Substitutions in a nanobody designed against a GYD domain-containing protein

The target is a GYD domain-containing protein from a SAR202 cluster bacterium.

Target sequence: MPRFILELAPSNGFYKSLVDNPRDRMTELAPVMQQAGLTWEQRYYVVGENKLIDIVSGDSDAVQALLLAVMSSPGFASATCRQITTSAETVPILQRAKESSFRPPSSS

Starting nanobody (the binder, numbered sequentially along the chain): QVQLVESGGGLVQPGGRLRLSCAASGFLKGFLALQWYRQSPGTERELVAAIYILEDVTDYGDSVKGRFTISRDNAKTTVYLEMNSLKPEDTATYYCSARNFKGEYWGRGTQVTVSS

In silico complex, binder last:
Amino acid sequence: MPRFILELAPSNGFYKSLVDNPRDRMTELAPVMQQAGLTWEQRYYVVGENKLIDIVSGDSDAVQALLLAVMSSPGFASATCRQITTSAETVPILQRAKESSFRPPSSS
Amino acid sequence: QVQLVESGGGLVQPGGRLRLSCAASGFLKGFLALQWYRQSPGTERELVAAIYILEDVTDYGDSVKGRFTISRDNAKTTVYLEMNSLKPEDTATYYCSARNFKGEYWGRGTQVTVSS
């Protein structure tokens, strides 16, 4: 299942809401992510920056739909998404690359 | 599936207040946005207020900012619109809506009339 790193910059008011009422947004938003068909591994708050990092997995069109929904509303100033793989997930990909490598011209 | 039913509309004097409620037949979990729209005869529907769930923010139309407040209960089954300092221009049919990845769901509306 494809895995993605989402980097989000919330608009003003997001942190005030959480400071005024401290809570775990992953628990609160779990039904939304399930409705989107996504597995949400973890959210990180980047210390010293206006940036959230979410690690999610699911079909790429499901992730794109979530991202477009986020970008169509006023609550985030920016959003980016990149596909990522773990070290272990990358092993079979490396094996495929090895078998697909260009074979140099024969030397005698 | 979600069915939405608005209530709390009525006739009120200018400067008065009303509280609209939107009861959901199902739980409102899993939605991206919970919204109030209004429409006067001969006009397009306009956004009055919204809760954006992923962003944890509220937003308001310019003409109602500072006078109206959108909220929802802790059980997430009811959406409210507190309407203060009502003006004749606020006269409209008010609609509750909820949006998820599958579509947009609408109530049938409740009439608000602001008149002397």

All structures here are computed, and each statement about binding is a prediction drawn from a modeled interface rather than a measurement.

The first candidate carries K29→D/A33→S in CDR1, and the prediction is that binding is up. Binder D29 rests against target P31, as the lysine did, and position 33 makes no lasting contact either way. Elsewhere, binder N100 and F101 engage target Q35, the latter through a backbone hydrogen bond, while binder D56 loses its salt bridge to target R25. The benefit may be indirect and cannot be assigned to either substitution. This candidate becomes the parent sequence.

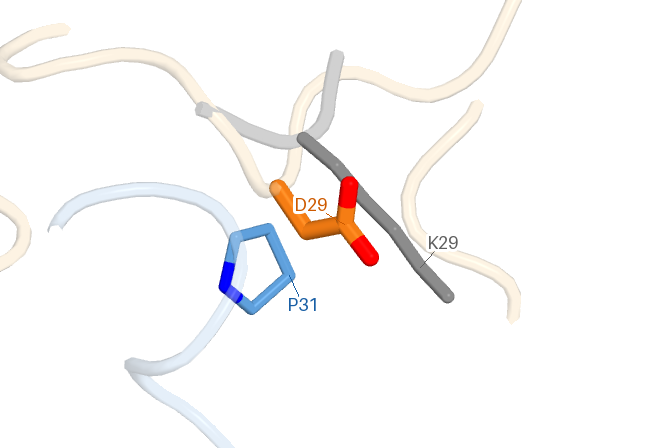
K29→D beside target P31, with the old side chain in gray, the new one in orange and target residues in blue. Dashes in these pictures mark polar contacts in a single prediction; only those that persist from model to model count as bonds in the text.

For Y52→R in CDR2, predicted binding to the target is steady. The tyrosine lies against target loop residues S73 and P74, whereas the arginine finds no stable partner. Binder L54 and V57 also lose contact with target V32 and G75, respectively. The contacts do not explain why these losses are tolerated, and the parent sequence is retained.

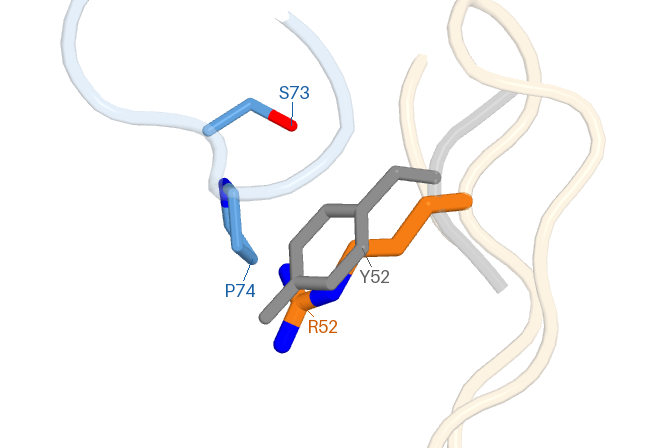
Y52→R with target S73 and P74.

When N100→S/F101→L is introduced into CDR3, modeled binding holds steady. Serine only grazes target Q35, and leucine gives up the phenylalanine's contact and backbone hydrogen bond with that residue. Leucine still covers target A36, A65 and L66, suggesting that an aliphatic side chain can serve this nonpolar helical patch. Neither substitution is kept.

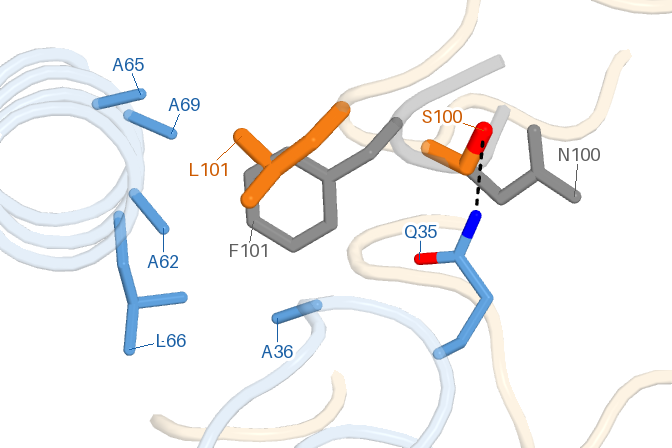
N100→S/F101→L with target Q35, A36, A65 and L66.

Incorporating F31→I in CDR1 is predicted to reduce affinity. Both side chains merely brush target V32. However, binder D29 leaves target P31 and binder F101 loses its hydrogen bond to target Q35, although binder K102 moves against Q35. The aromatic ring may support the loop's shape, and F31 stays.

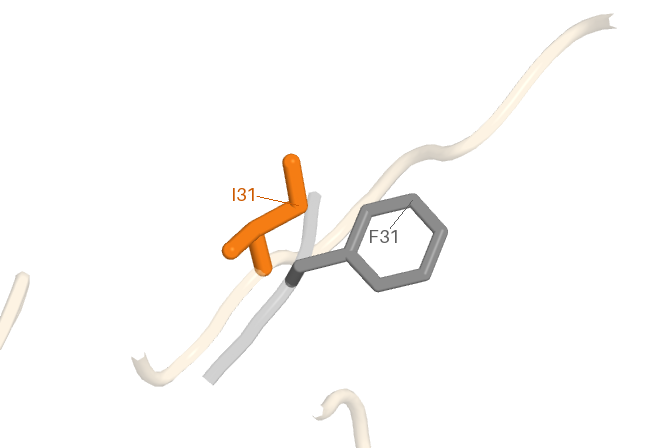
F31→I, with no target residue near enough to be drawn.

In essence, G30→Y in CDR1 pushes predicted binding downward. The glycine sits lightly beside target P31, V32 and Q35. Tyrosine presses against P31 and Q35, while binder F101 loses its hold on Q35. A bulky ring may crowd this helix face, or the loop may need glycine's flexibility, so G30 remains.

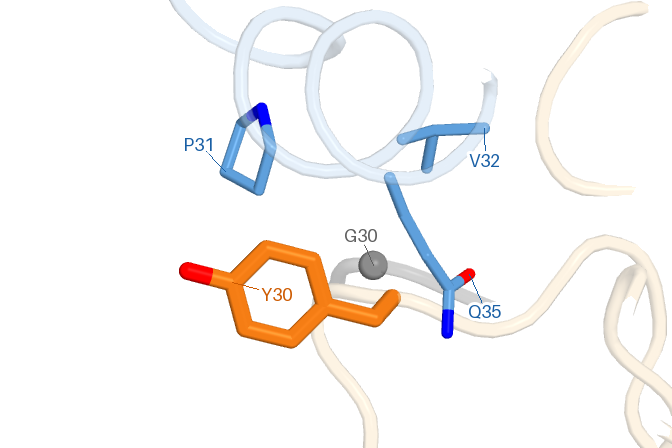
G30→Y with target P31, V32 and Q35.

With L54→Q/D59→S in CDR2, the prediction is that binding is sharply down. No reliable binding arrangement emerges, so new contacts cannot be described. In the parent sequence, L54 sits against target L29 and V32 and forms a backbone hydrogen bond to target R25, whereas D59 only skims target P74. A polar amide in leucine's hydrophobic site is the likelier cause, though the pair does not isolate it. Both are discarded.

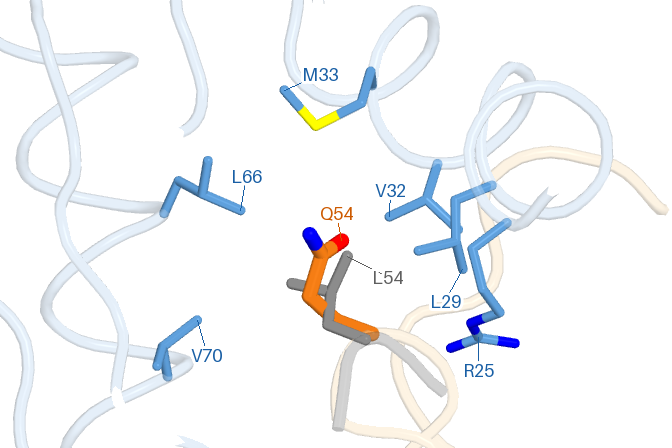
L54→Q, overlaid on the parent's pose, with target R25, L29 and V32 among the residues drawn.

For L54→I/N100→Y, in CDR2 and CDR3, computed binding is steady. Isoleucine keeps the backbone bond to target R25 and the contact with V32, and trades target L29 for V70 and F76. Binder I53 takes over L29, and binder E55 reaches V70. Tyrosine meets target Q35 as the asparagine did. Preserving hydrophobic character at position 54 appears sufficient here, and the parent sequence stands.

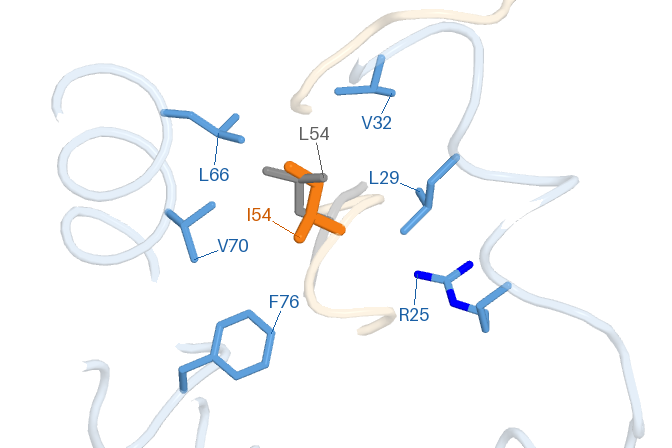
L54→I with target R25, L29, V32, V70 and F76.

When D29→M/D56→L is introduced into CDR1 and CDR2, predicted binding holds steady. Methionine loosens the contact with target P31, and binder F101 lies less closely against target Q35. Leucine gives up the aspartate's hydrogen bond to target S17 and salt bridge to R23, instead nestling against target F14, S17, L18 and R25. Nonpolar contact may compensate for the lost polar bonds. The pair is not adopted.

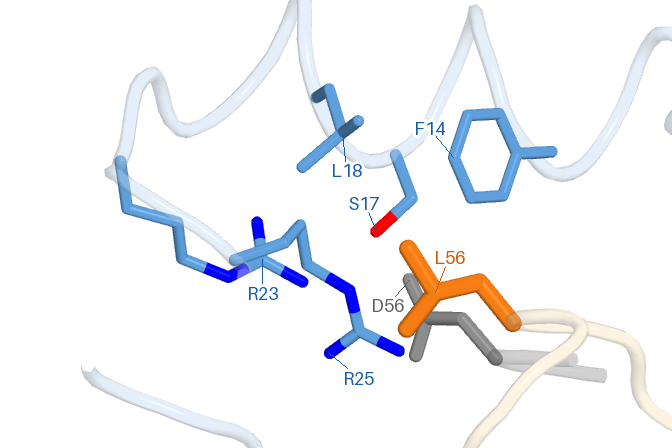
D56→L with target F14, S17, L18, R23 and R25.

Incorporating Y52→W/D56→S in CDR2 is expected to reduce affinity. Tryptophan retains the tyrosine's contacts with target S73 and P74. Serine forms hydrogen bonds to target S17 and R23 but loses the salt bridge and the contact with R25, and binder V57 shifts from target G75 to G13. Serine may offer neither aspartate's charge nor leucine's surface, although the larger ring could also be responsible. Both are dropped.

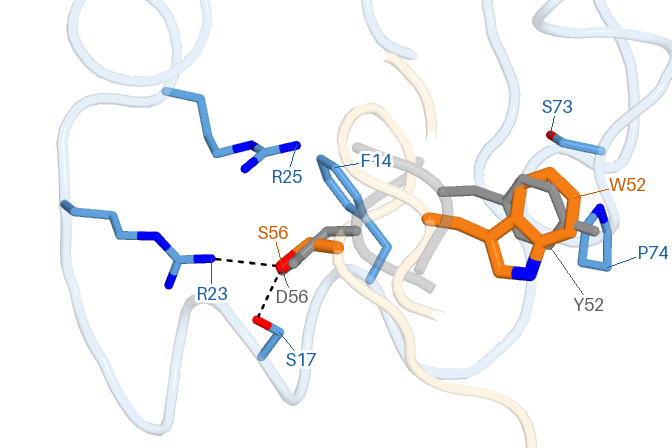
Y52→W/D56→S with target S17, R23, R25, S73 and P74.

Essentially, K102→T in CDR3 leaves predicted binding where it was. Lysine and threonine both make only glancing contact with target Q35, so the positive charge seems dispensable and threonine adds no interaction. The parent sequence is unchanged.

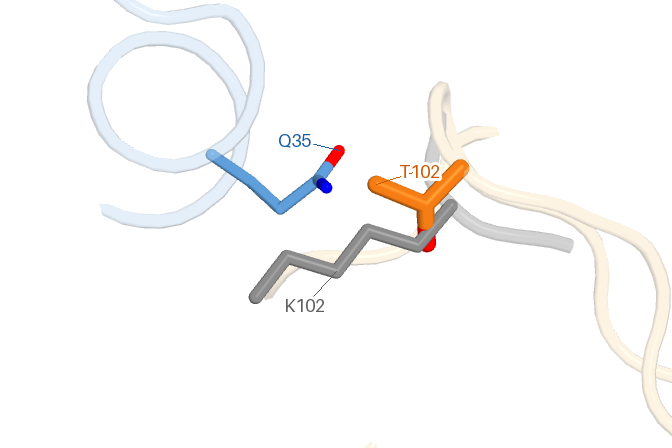
K102→T with target Q35.

For I53→N/F101→L, in CDR2 and CDR3, the prediction is that binding is flat. Asparagine keeps the bond to target R25, which uses the binder's backbone. Leucine again covers target A36, A65 and L66 while releasing Q35. Binder D56 regains its salt bridge to R25 as binder L54 loses its backbone bond there, changes that may offset each other. Neither substitution is carried forward.

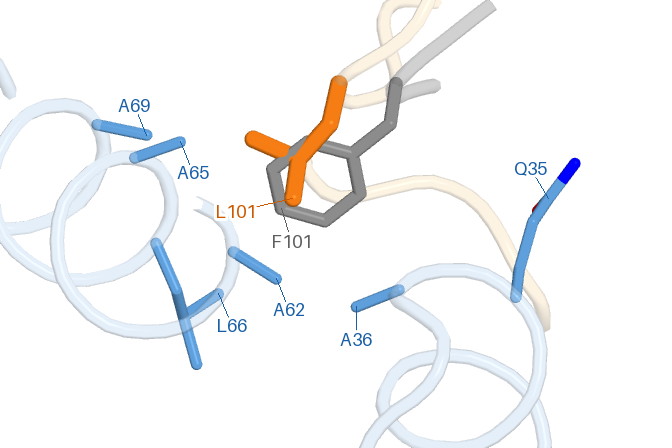
F101→L with target Q35, A36, A65 and L66.

For E55→F in CDR2, predicted binding to the target is higher. The glutamate forms a hydrogen bond to target S73 and lies along S73, G75 and F76. Phenylalanine forgoes that bond but keeps these neighbors and adds target P10, F14 and V70. Binder L54 moves from target L29 and V32 to A69, V70 and S73, and binder Y52 releases S73. This largely nonpolar pocket probably suits a ring better than a carboxylate, which is costly to remove from water. The candidate becomes the parent sequence.

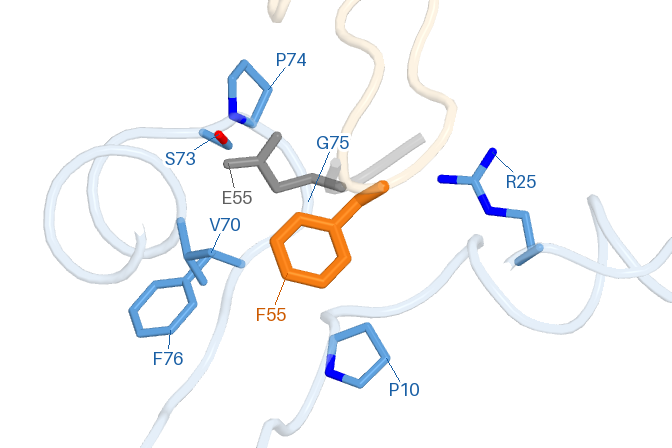
E55→F with target P10, V70, S73, G75 and F76.

When L54→I/D56→G is introduced into CDR2, modeled binding declines. Isoleucine keeps the backbone bond to target R25 but not the leucine's contacts with A69, V70 and S73. Glycine bonds to target S17 and R23 through its backbone, removing both the salt bridge and an unfavorable proximity to target E28. Binder F55 loses target P10 and F14, and binder V57 exchanges target P74 for G13. The loop seems less well seated, though either substitution could be the cause, and neither is kept.

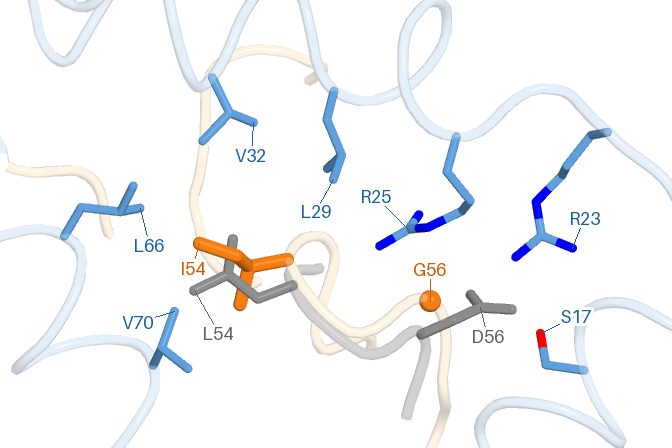
L54→I/D56→G with target S17, R23, R25 and V70.

Incorporating D29→G/I53→S, in CDR1 and CDR2, is not expected to alter affinity. Glycine replaces the aspartate's contact with target P31 with faint approaches to E28, P31 and V32. Serine preserves the backbone bond to target R25. Neither original side chain appears essential, and the parent sequence stays.

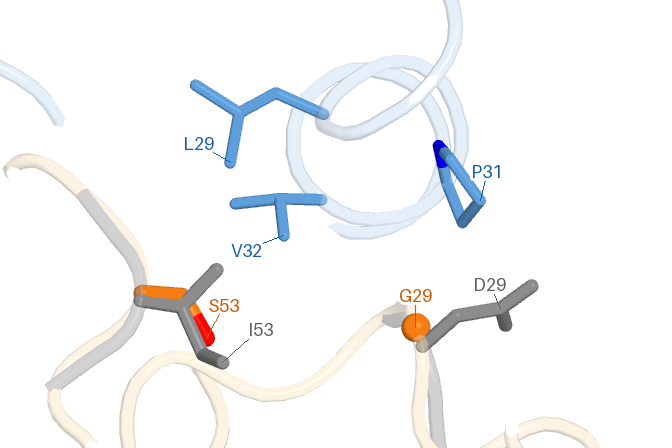
D29→G/I53→S with target L29, P31 and V32.

In effect, I53→L in CDR2 moves predicted binding neither up nor down. The backbone bond to target R25 persists, as it does with asparagine and serine, consistent with a position that works through its main chain. I53 is retained.

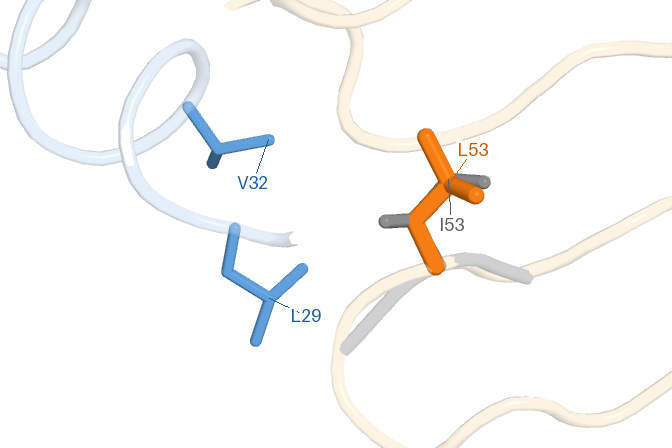
I53→L with target L29 and V32.

With L54→E in CDR2, the prediction is that binding is far down. The leucine lies against target A69, V70 and S73 and bonds to R25 through its backbone, whereas the glutamate candidate has no dependable modeled complex. Burying a charge here is probably prohibitive. Together with the glutamine candidate, this suggests that position 54 needs a hydrophobic side chain, and L54 stays.

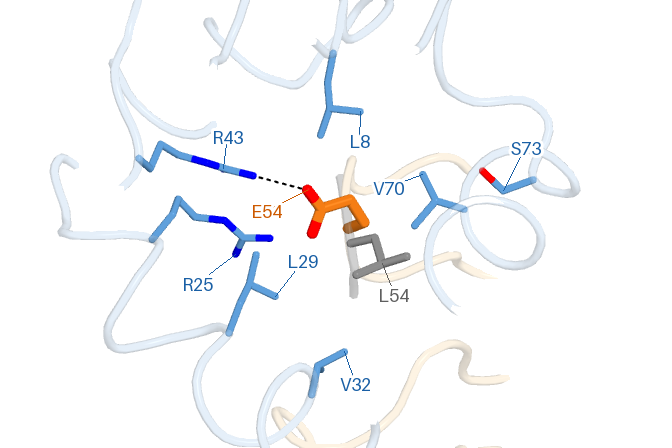
L54→E with target R25, L29, V32, V70 and S73.

For K102→S in CDR3, computed binding is higher. Serine forms a hydrogen bond to target Q35, which the lysine only brushes. Threonine also has a hydroxyl but, in an earlier parent sequence, makes no such bond and gives no gain, so the benefit probably depends on precise placement. S102 joins the parent sequence.

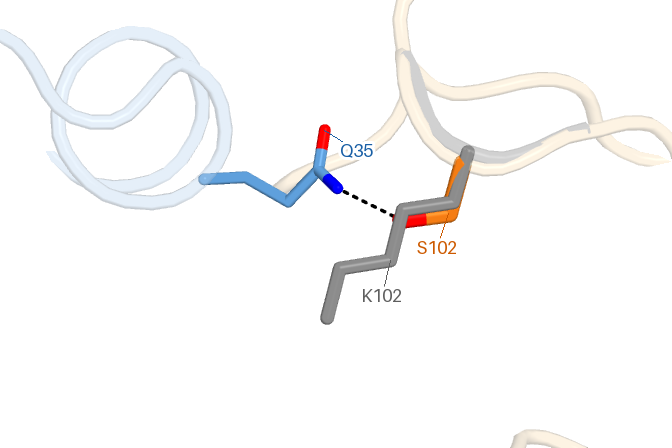
K102→S with target Q35.

When L32→F/F55→M is introduced into CDR1 and CDR2, predicted binding improves. F32 rests against target A69, as the leucine did. Methionine keeps target P10, V70, G75 and F76 but gives up F14 and S73. Binder Y52 recovers target S73 and binder L54 gains target L66, while binder framework residue R72 loses a salt bridge to target E28. A flexible side chain at position 55 may let its neighbors settle, but the two contributions cannot be separated. Both are kept.

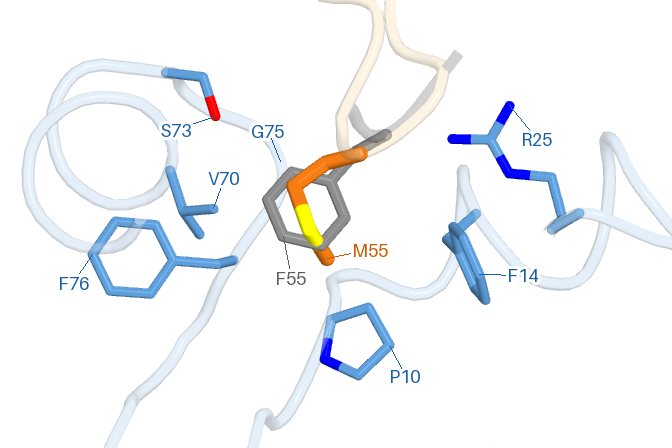
F55→M with target P10, F14, V70, S73, G75 and F76.

This last candidate is the best overall. It carries K29→D/L32→F/A33→S/E55→M/K102→S relative to the start, has a confidently modeled interface and is predicted to bind far better.

Final nanobody: QVQLVESGGGLVQPGGRLRLSCAASGFLDGFFSLQWYRQSPGTERELVAAIYILMDVTDYGDSVKGRFTISRDNAKTTVYLEMNSLKPEDTATYYCSARNFSGEYWGRGTQVTVSS

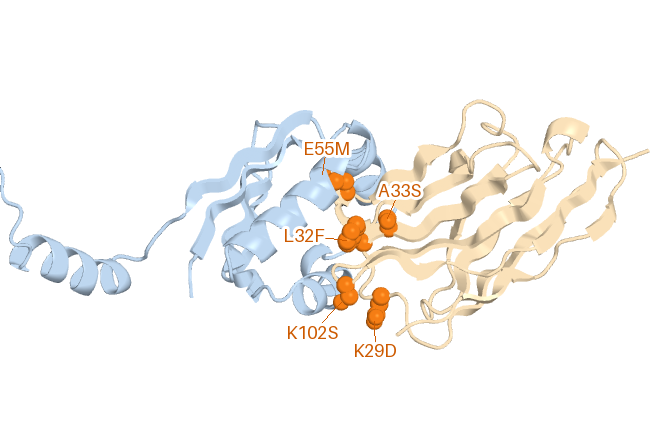
The final complex, with the target in pale blue, the binder in pale orange and side chains that differ from the start as orange spheres.

The predictions favor a binder with a hydrophobic center in CDR2: leucine at position 54 against target L66, A69 and V70, and methionine or phenylalanine at 55 against target P10, V70, G75 and F76. Backbone bonds from binder positions 53 and 54 hold target R25, and the side chain at 53 can vary. Aspartate at binder position 56 suits target S17 and R23, with leucine tolerated in a paired substitution. In CDR3, phenylalanine or leucine at 101 covers target A36, A65 and L66, and serine at 102 bonds to target Q35. In CDR1, the favored design keeps G30 and F31 and sets F32 against target A69.

The predictions most strongly disfavor a charged, and probably any polar, side chain at binder position 54. They also argue against glutamate at 55, tyrosine at 30 and isoleucine at 31, and less certainly against serine or glycine at 56, each seen only alongside another substitution.